# Editing a nanobody against a HicB-like antitoxin

The target is a HicB-like antitoxin domain-containing protein from the Parcubacteria group.

Target sequence: MVKNSKKTAAIKTQYGLFTAVFEPETDMGGYVVTAPKVQGAVSWGKNLAQAKKMIAECIEGAIEARIISEAVKEGNVRFTAGAKRIPSFA

Starting nanobody, numbered sequentially like the target: EVQLVESGGGLVQAGGSLRLSCVASGITLVFRLMAWYRQPPGNERDWVATIVGKSTHYADSVKGRFTVSRDNAKNTLYLQMNSLEPEDTATYYCWDKTEKIWGQGTLVTVSS

The predicted pose of the binder on its target:
Amino acid sequence: MVKNSKKTAAIKTQYGLFTAVFEPETDMGGYVVTAPKVQGAVSWGKNLAQAKKMIAECIEGAIEARIISEAVKEGNVRFTAGAKRIPSFA
Amino acid sequence: EVQLVESGGGLVQAGGSLRLSCVASGITLVFRLMAWYRQPPGNERDWVATIVGKSTHYADSVKGRFTVSRDNAKNTLYLQMNSLEPEDTATYYCWDKTEKIWGQGTLVTVSS
Repeated sequence: MVKNSKKTAAIKTQYGLFTAVFEPETDMGGYVVTAPKVQGAVSWGKNLAQAKKMIAECIEGAIEARIISEAVKEGNVRFTAGAKRIPSFA
Repeated sequence: EVQLVESGGGLVQAGGSLRLSCVASGITLVFRLMAWYRQPPGNERDWVATIVGKSTHYADSVKGRFTVSRDNAKNTLYLQMNSLEPEDTATYYCWDKTEKIWGQGTLVTVSS
């Protein structure tokens, strides 16, 4: 039996450093990666390098979506008719 | 054309259960990172659950009550919701990370 062990790494983003946890994905291969302190930050990469890139983008997208949502609630930002909103989520 | 179509929402009493479906067309769901999100009335869209391969991940507020699953033969993503609470009232959306698309949503209303 191949031993599955979690690995962790610090992921640099424009919003700071975040811990990411990597686990081998047994069905698809590669790694499932999460950022425990960012709810919804779940991604996947075919190898560790790709998984690091993917989780960094996922973290940034989740933070940006939260910032936009708060600005909309406060009336500081409004979406116009026909405008597209494509939030970055895990 | 890639489309995701959610269904299964409705009115349910607190403590009840619902199973939501998300049928995909134009793509196959196998080997994709798929997620469920929900948007309560007047609030931000919140992450609920993610499935990728055999791995499932849940928001703390739904752990133990909700289960995400996938039927690859039917190209359908499911969200089984048990022990529903009024705070679970929201429009539920499925999401495909690869295409970065949402479904149109299905409304779940949980009455007390």

Every structure here, and every verdict on whether binding rises, falls or holds, is computed rather than measured.

## The CDR2 loop

What does H57F do? The starting nanobody has no reliable pose, so its His57 has no contacts to assign.

Prediction: The mutant outperforms the start in silico and becomes the current lead. Phe57 rests on the target's Val32, Thr34 and Val42, a largely nonpolar strand surface that probably suits phenylalanine better than the more polar histidine.

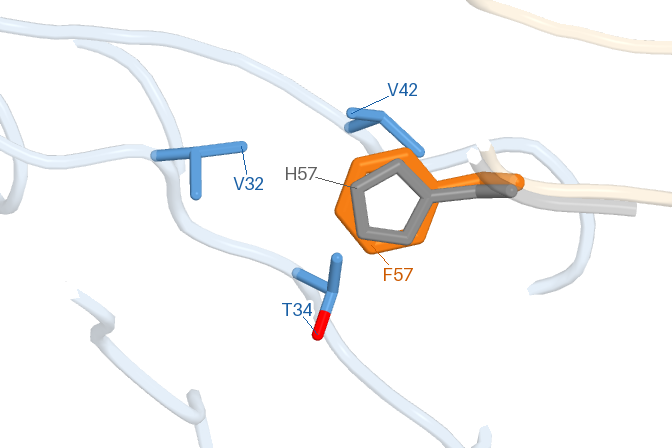
H57F beside target Val32, Thr34 and Val42, with the old side chain gray, the new one orange and target residues blue. These views use one predicted model apiece and draw its polar contacts as dashes; the text counts only contacts that most of the models share.

How do K54Y and S55T fare together? The binder's Lys54 lies against target Asp27 and hydrogen-bonds through its backbone to target Glu25, which also bonds to binder Ser55.

Prediction: It is a draw, and neither edit is kept. Tyr54 repeats lysine's contacts, while Thr55 still bonds to Glu25, adding a backbone bond and contact with target Val32.

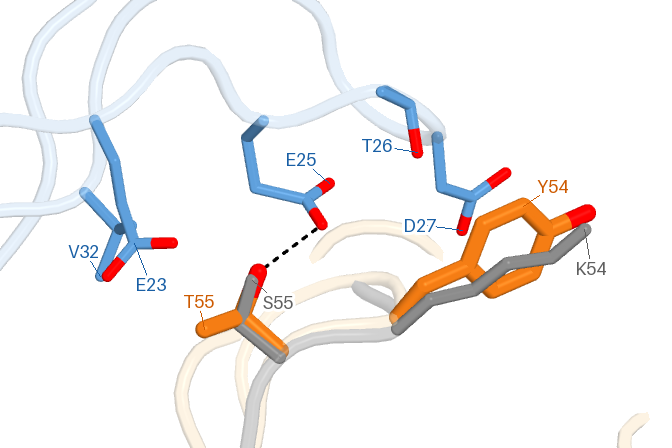
K54Y and S55T near target Glu23, Glu25, Thr26, Asp27 and Val32.

What about K54S, at that same lysine beside the target's Glu25 and Asp27?

Prediction: Serine outperforms lysine and is carried forward. It keeps the backbone bond and adds hydrogen bonds to target Glu25 and Thr26. A short hydroxyl side chain seems better placed for these partners than lysine or tyrosine.

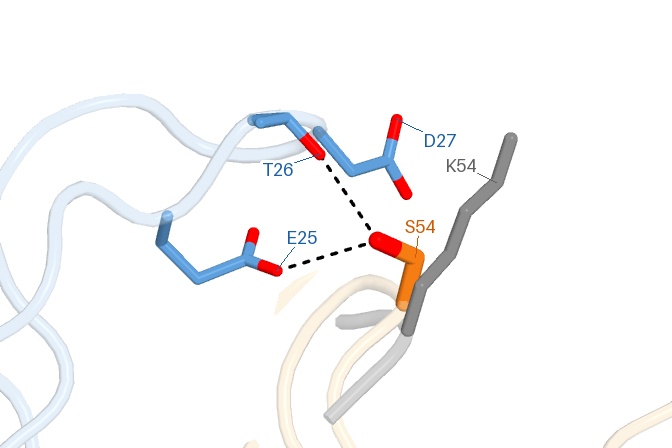
K54S with target Glu25, Thr26 and Asp27.

What follows from G53K with A59H? The binder's Gly53 only grazes target Glu25, Asp27 and Met28, and its Ala59 just brushes target Gln39.

Prediction: The pair underperforms by a wide margin and is dropped. No dependable pose remains, and either edit could be responsible.

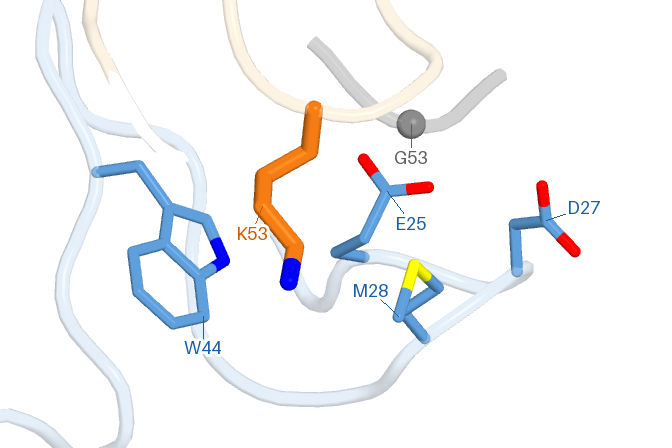
G53K near target Glu25, Asp27, Met28 and Trp44.

## CDR1 and CDR2 around the target's Met28

Do L29A and V30R matter? Neither of these CDR1 positions has a lasting contact with the target.

Prediction: This mutant outperforms the current lead and replaces it. The new residues make no lasting contact either, so any effect is probably indirect. Binder Arg32 takes over from Phe31 against target Met28, and binder Arg70 forms a salt bridge with target Asp27. Binder Trp95 loses contact with target Ala90, and binder Lys97 loses its hydrogen bond there.

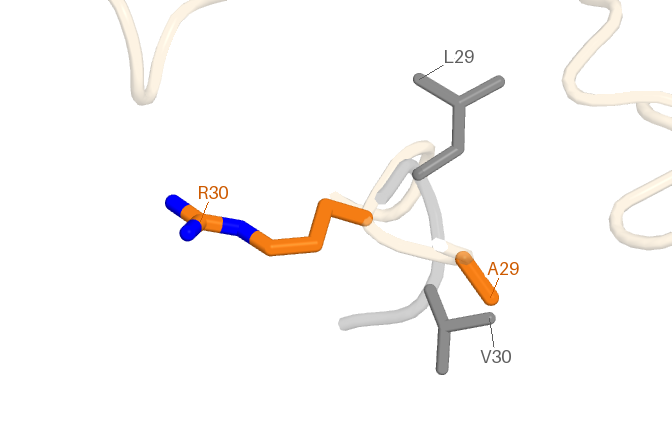
V30R and L29A, with no target residue close enough to draw.

What does G53Q do alone, where the binder's glycine skims target Glu25, Asp27 and Met28?

Prediction: It underperforms heavily, so glycine stays. The model no longer settles on a pose, suggesting that the loop cannot accommodate glutamine here.

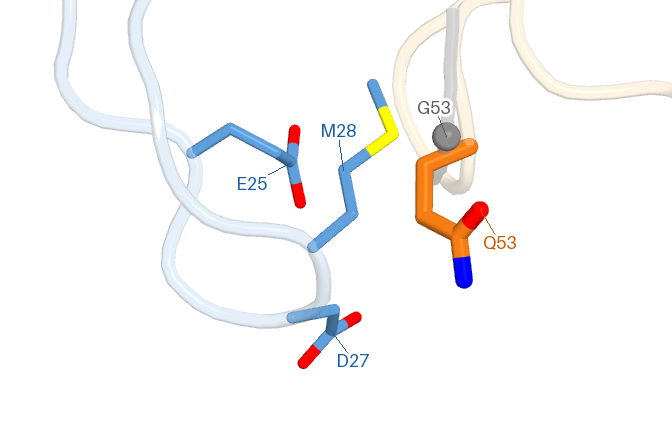
G53Q with target Glu25, Asp27 and Met28.

And G53A, which adds just a methyl group at the same lightly touching position?

Prediction: Alanine also underperforms badly and is discarded. It presses on target Glu25 and Met28, but binder Ser54 loses its hydrogen bonds to Glu25, and Ser55 its backbone bond. Glycine may allow a close approach or a backbone shape that other residues cannot.

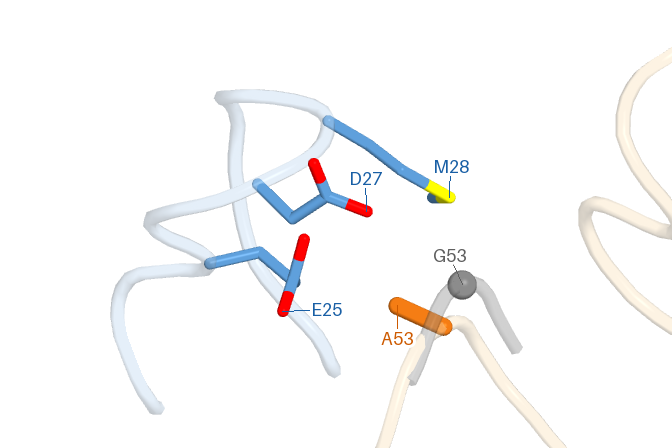
G53A with target Glu25, Asp27 and Met28.

How does T50N combine with G53Y? The binder's Thr50 sits against target Val42, while Gly53 is still at the edge of the target's Met28 loop.

Prediction: The result falls far below the current lead, with no trustworthy pose, and is set aside. Losing glycine could be enough to explain it, leaving Asn50's effect unknown.

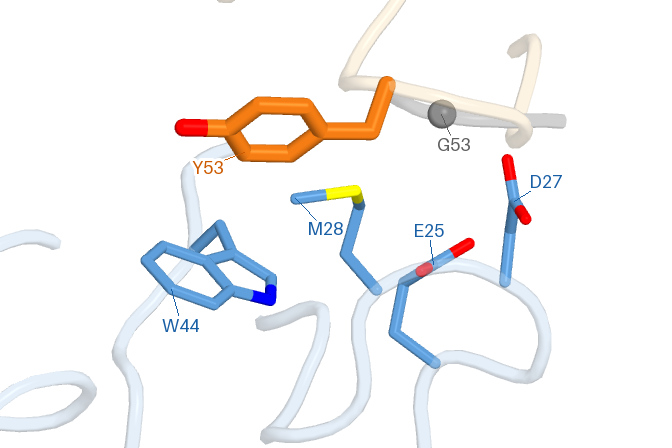
G53Y near target Glu25, Asp27, Met28 and Trp44.

What happens with R32Q, where the binder's arginine leans on target Met28?

Prediction: The two perform about equally, and arginine is retained. Gln32 also contacts Met28, so this contact appears not to need a positive charge. Binder Ser55 loses its backbone bond to target Glu25 at no evident cost.

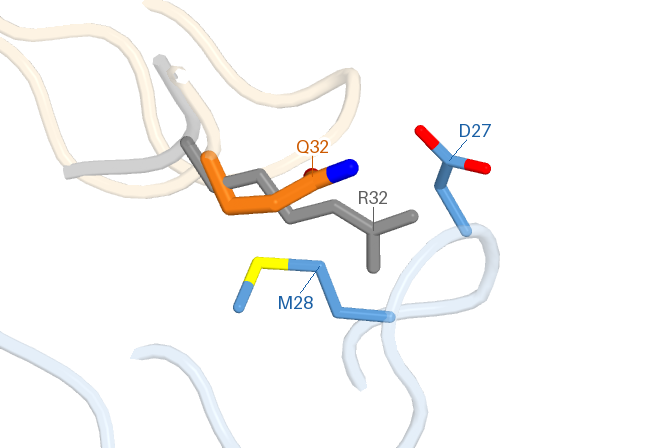
R32Q beside target Asp27 and Met28.

## Along CDR2 toward the target's Gln39

What is the effect of S55G? The binder's Ser55 bonds to target Glu25 through both backbone and side chain.

Prediction: Glycine underperforms serine and is not adopted. It hardly reaches Glu25. Since the previous mutant tolerated losing the backbone bond, the missing polar side chain or added flexibility is the likelier cause.

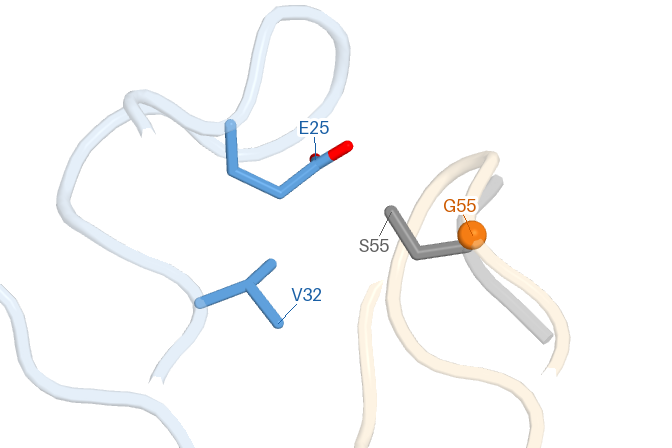
S55G with target Glu25 and Val32.

Does A59I change things, given the binder alanine's faint contact with target Gln39?

Prediction: Performance is essentially unchanged, so alanine remains. Ile59 packs against Gln39, but binder Arg32 leaves target Met28, and the backbone bonds from binder Ser55 and Asp60 to target Glu25 and Gln39 disappear. Gains and losses may cancel.

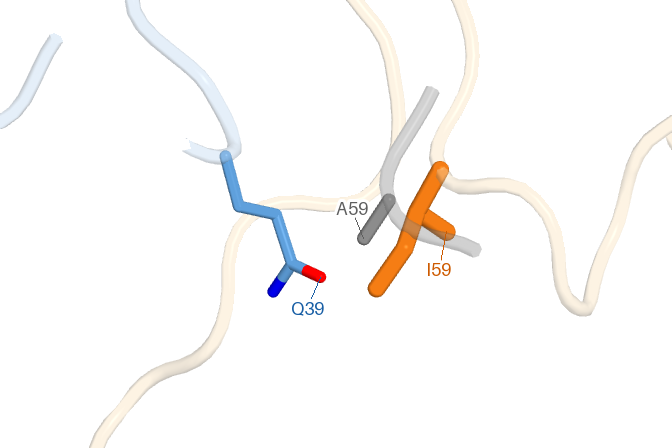
A59I beside target Gln39.

## The three CDRs around the target's strands

What do S55K and K97Q do together? The binder's Ser55 bonds to target Glu25, and Lys97 in CDR3 lies against the target's terminal Ala90.

Prediction: The mutant outperforms in silico and becomes the current lead. Lys55 forms a salt bridge with target Glu23. Gln97 hydrogen-bonds to the target's Ser43 and Trp44 backbone and rests on its Met54, while binder Arg32 gains contact with Trp44. These gains apparently outweigh the lost bonds from binder Ser54 to target Glu25 and from binder Arg70 to target Asp27, though neither edit can be credited alone.

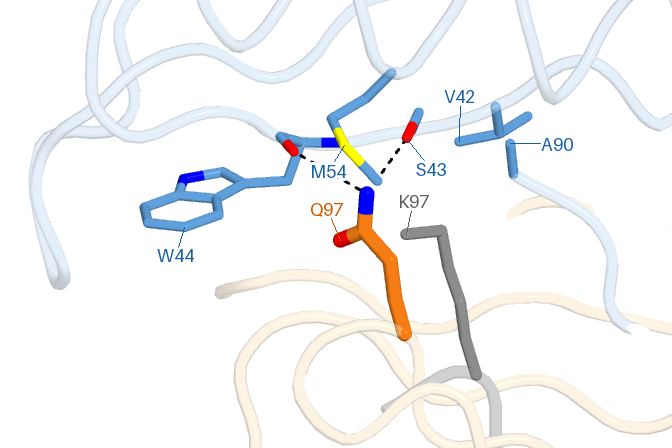
K97Q with target Val42, Ser43, Trp44, Met54 and Ala90.

How does Q97L fare, replacing the glutamine that engages target Ser43, Trp44 and Met54?

Prediction: Leucine underperforms by a long way, and Gln97 stays. Leu97 merely grazes target Val42, and binder Arg32, Leu33 and Val52 each lose a contact, although binder Ser54 regains target Glu25. Leucine is similar in size but has no side-chain hydrogen bonding, so the amide probably anchors this region.

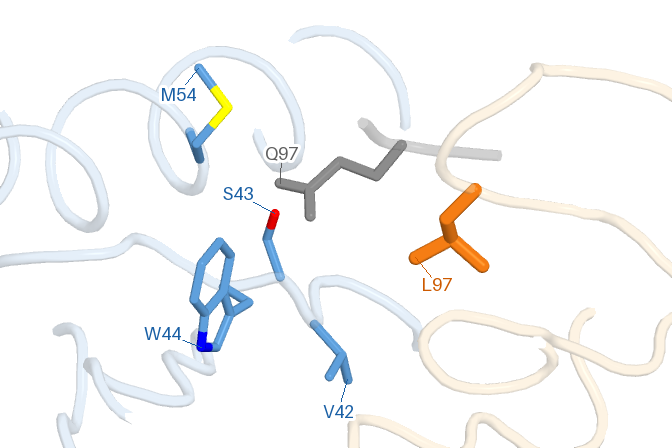
Q97L with target Val42, Ser43, Trp44 and Met54.

What comes of L33I with V52L? The binder's Leu33 touches target Ser43, and its Val52 nestles among target Met28, Val32 and Trp44.

Prediction: Together they underperform sharply and are rejected. Ile33 additionally reaches Trp44, and Leu52 reaches Ser43. However, binder Arg32 leaves Trp44, and binder Gln97 loses target Met54 and shifts its bond from the backbone of Trp44 to that of target Val42. The altered packing may displace the glutamine.

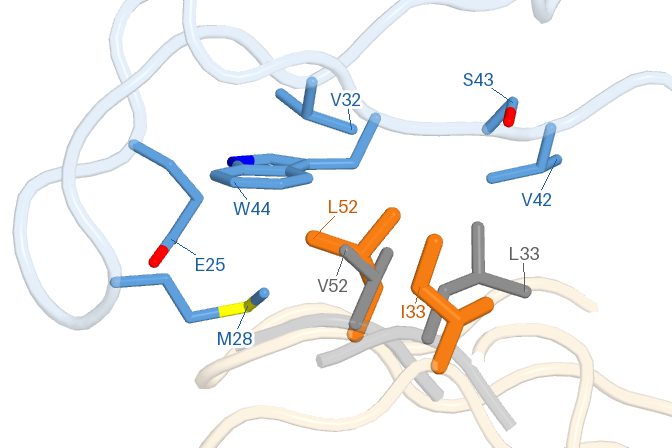
V52L and L33I among target Glu25, Met28, Val32, Val42, Ser43 and Trp44.

And L33I with G53D? Binder Leu33 again starts against target Ser43, with Gly53 just reaching target Glu25 and Met28.

Prediction: This pair also underperforms severely and is left behind. Asp53 puts negative charge near target Glu25 and Asp27, which likely repel it. Ile33 again reaches target Trp44, and binder Gln97 trades its bonds to Ser43 and Trp44 for one to the backbone of target Val42. Both isoleucine mutants show a shift to Val42, casting suspicion on L33I without isolating it.

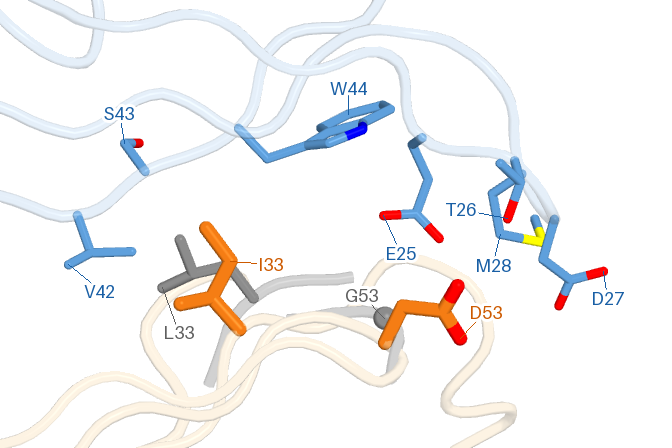
L33I and G53D near target Glu25, Asp27, Met28, Ser43 and Trp44.

Does T98N make a difference at a CDR3 position with no persistent target contact?

Prediction: The mutant is level with the current lead, which keeps threonine. Asn98 finds no steady partner either.

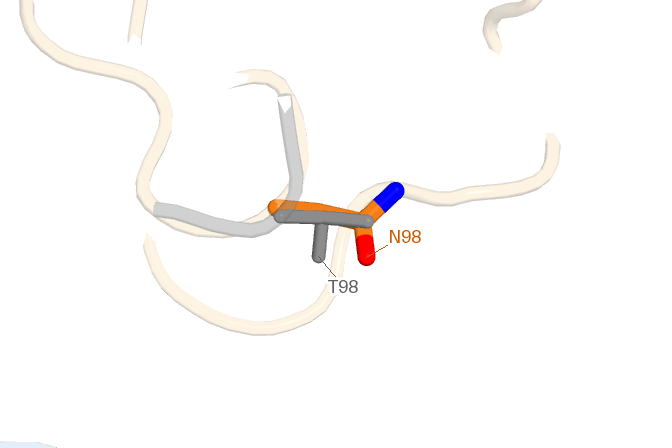
T98N, with no target residue near enough to show.

What about G53K with S54G? Both binder residues lightly touch target Glu25, and Gly53 also skims target Met28.

Prediction: A large drop in silico rules the pair out. Lys53 contacts Glu25 and Met28 and forms a salt bridge with target Asp27, while Gly54 has no steady contact. The pose moves, and binder Gln97 loses target Trp44 and Met54. Even a complementary charge does not appear to compensate for the disturbance.

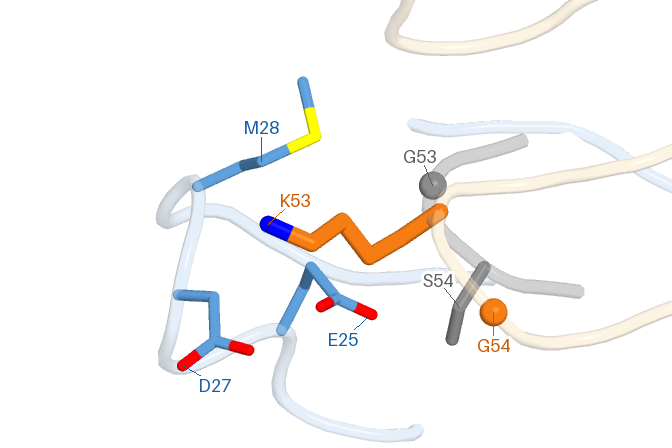
G53K and S54G with target Glu25, Asp27 and Met28.

## What this target wants

The best design carries L29A, V30R, K54S, S55K, H57F and K97Q. It far outperforms the start in silico and has a confidently modelled interface.

Final sequence: EVQLVESGGGLVQAGGSLRLSCVASGITARFRLMAWYRQPPGNERDWVATIVGSKTFYADSVKGRFTVSRDNAKNTLYLQMNSLEPEDTATYYCWDQTEKIWGQGTLVTVSS

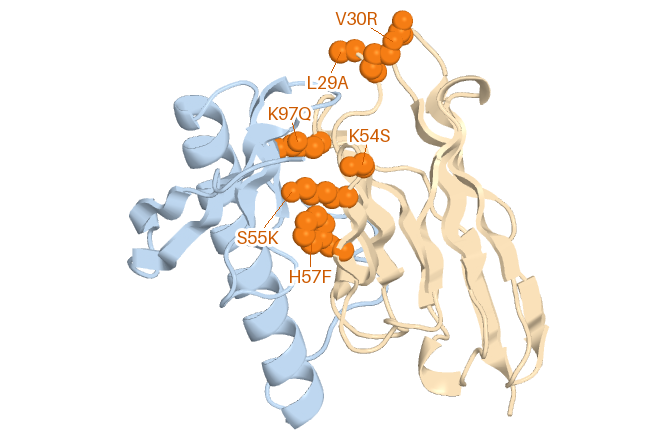
The final complex, with the target pale blue, the binder pale orange and side chains that differ from the start as orange spheres.

The predictions favor nonpolar packing on the target's strands, with binder Phe57 on Val32, Thr34 and Val42, and binder Val52 among Met28, Val32 and Trp44. Polar contacts accompany it: binder position 97 prefers an amide that bonds to target Ser43 and Trp44, and position 55 a polar side chain that reaches target Glu23 or Glu25. Serine is favored at binder position 54, although its hydrogen bonds to Glu25 do not survive in the final model.

The unedited framework also carries much of the modelled interface. Binder Tyr37, Arg45 and Trp102 pack around target Phe89, Trp47 meets target Gln39 and Gly40, and Asn43 and Glu44 lie along a target helix. In CDR3, Lys100 pairs with target Glu57.

Above all, the predictions favor keeping the binder's Gly53, since every mutant replacing it does far worse. They also argue against glycine at 55, leucine at 97, and the combination of Ile33 and Leu52, whose extra packing comes with a displaced Gln97.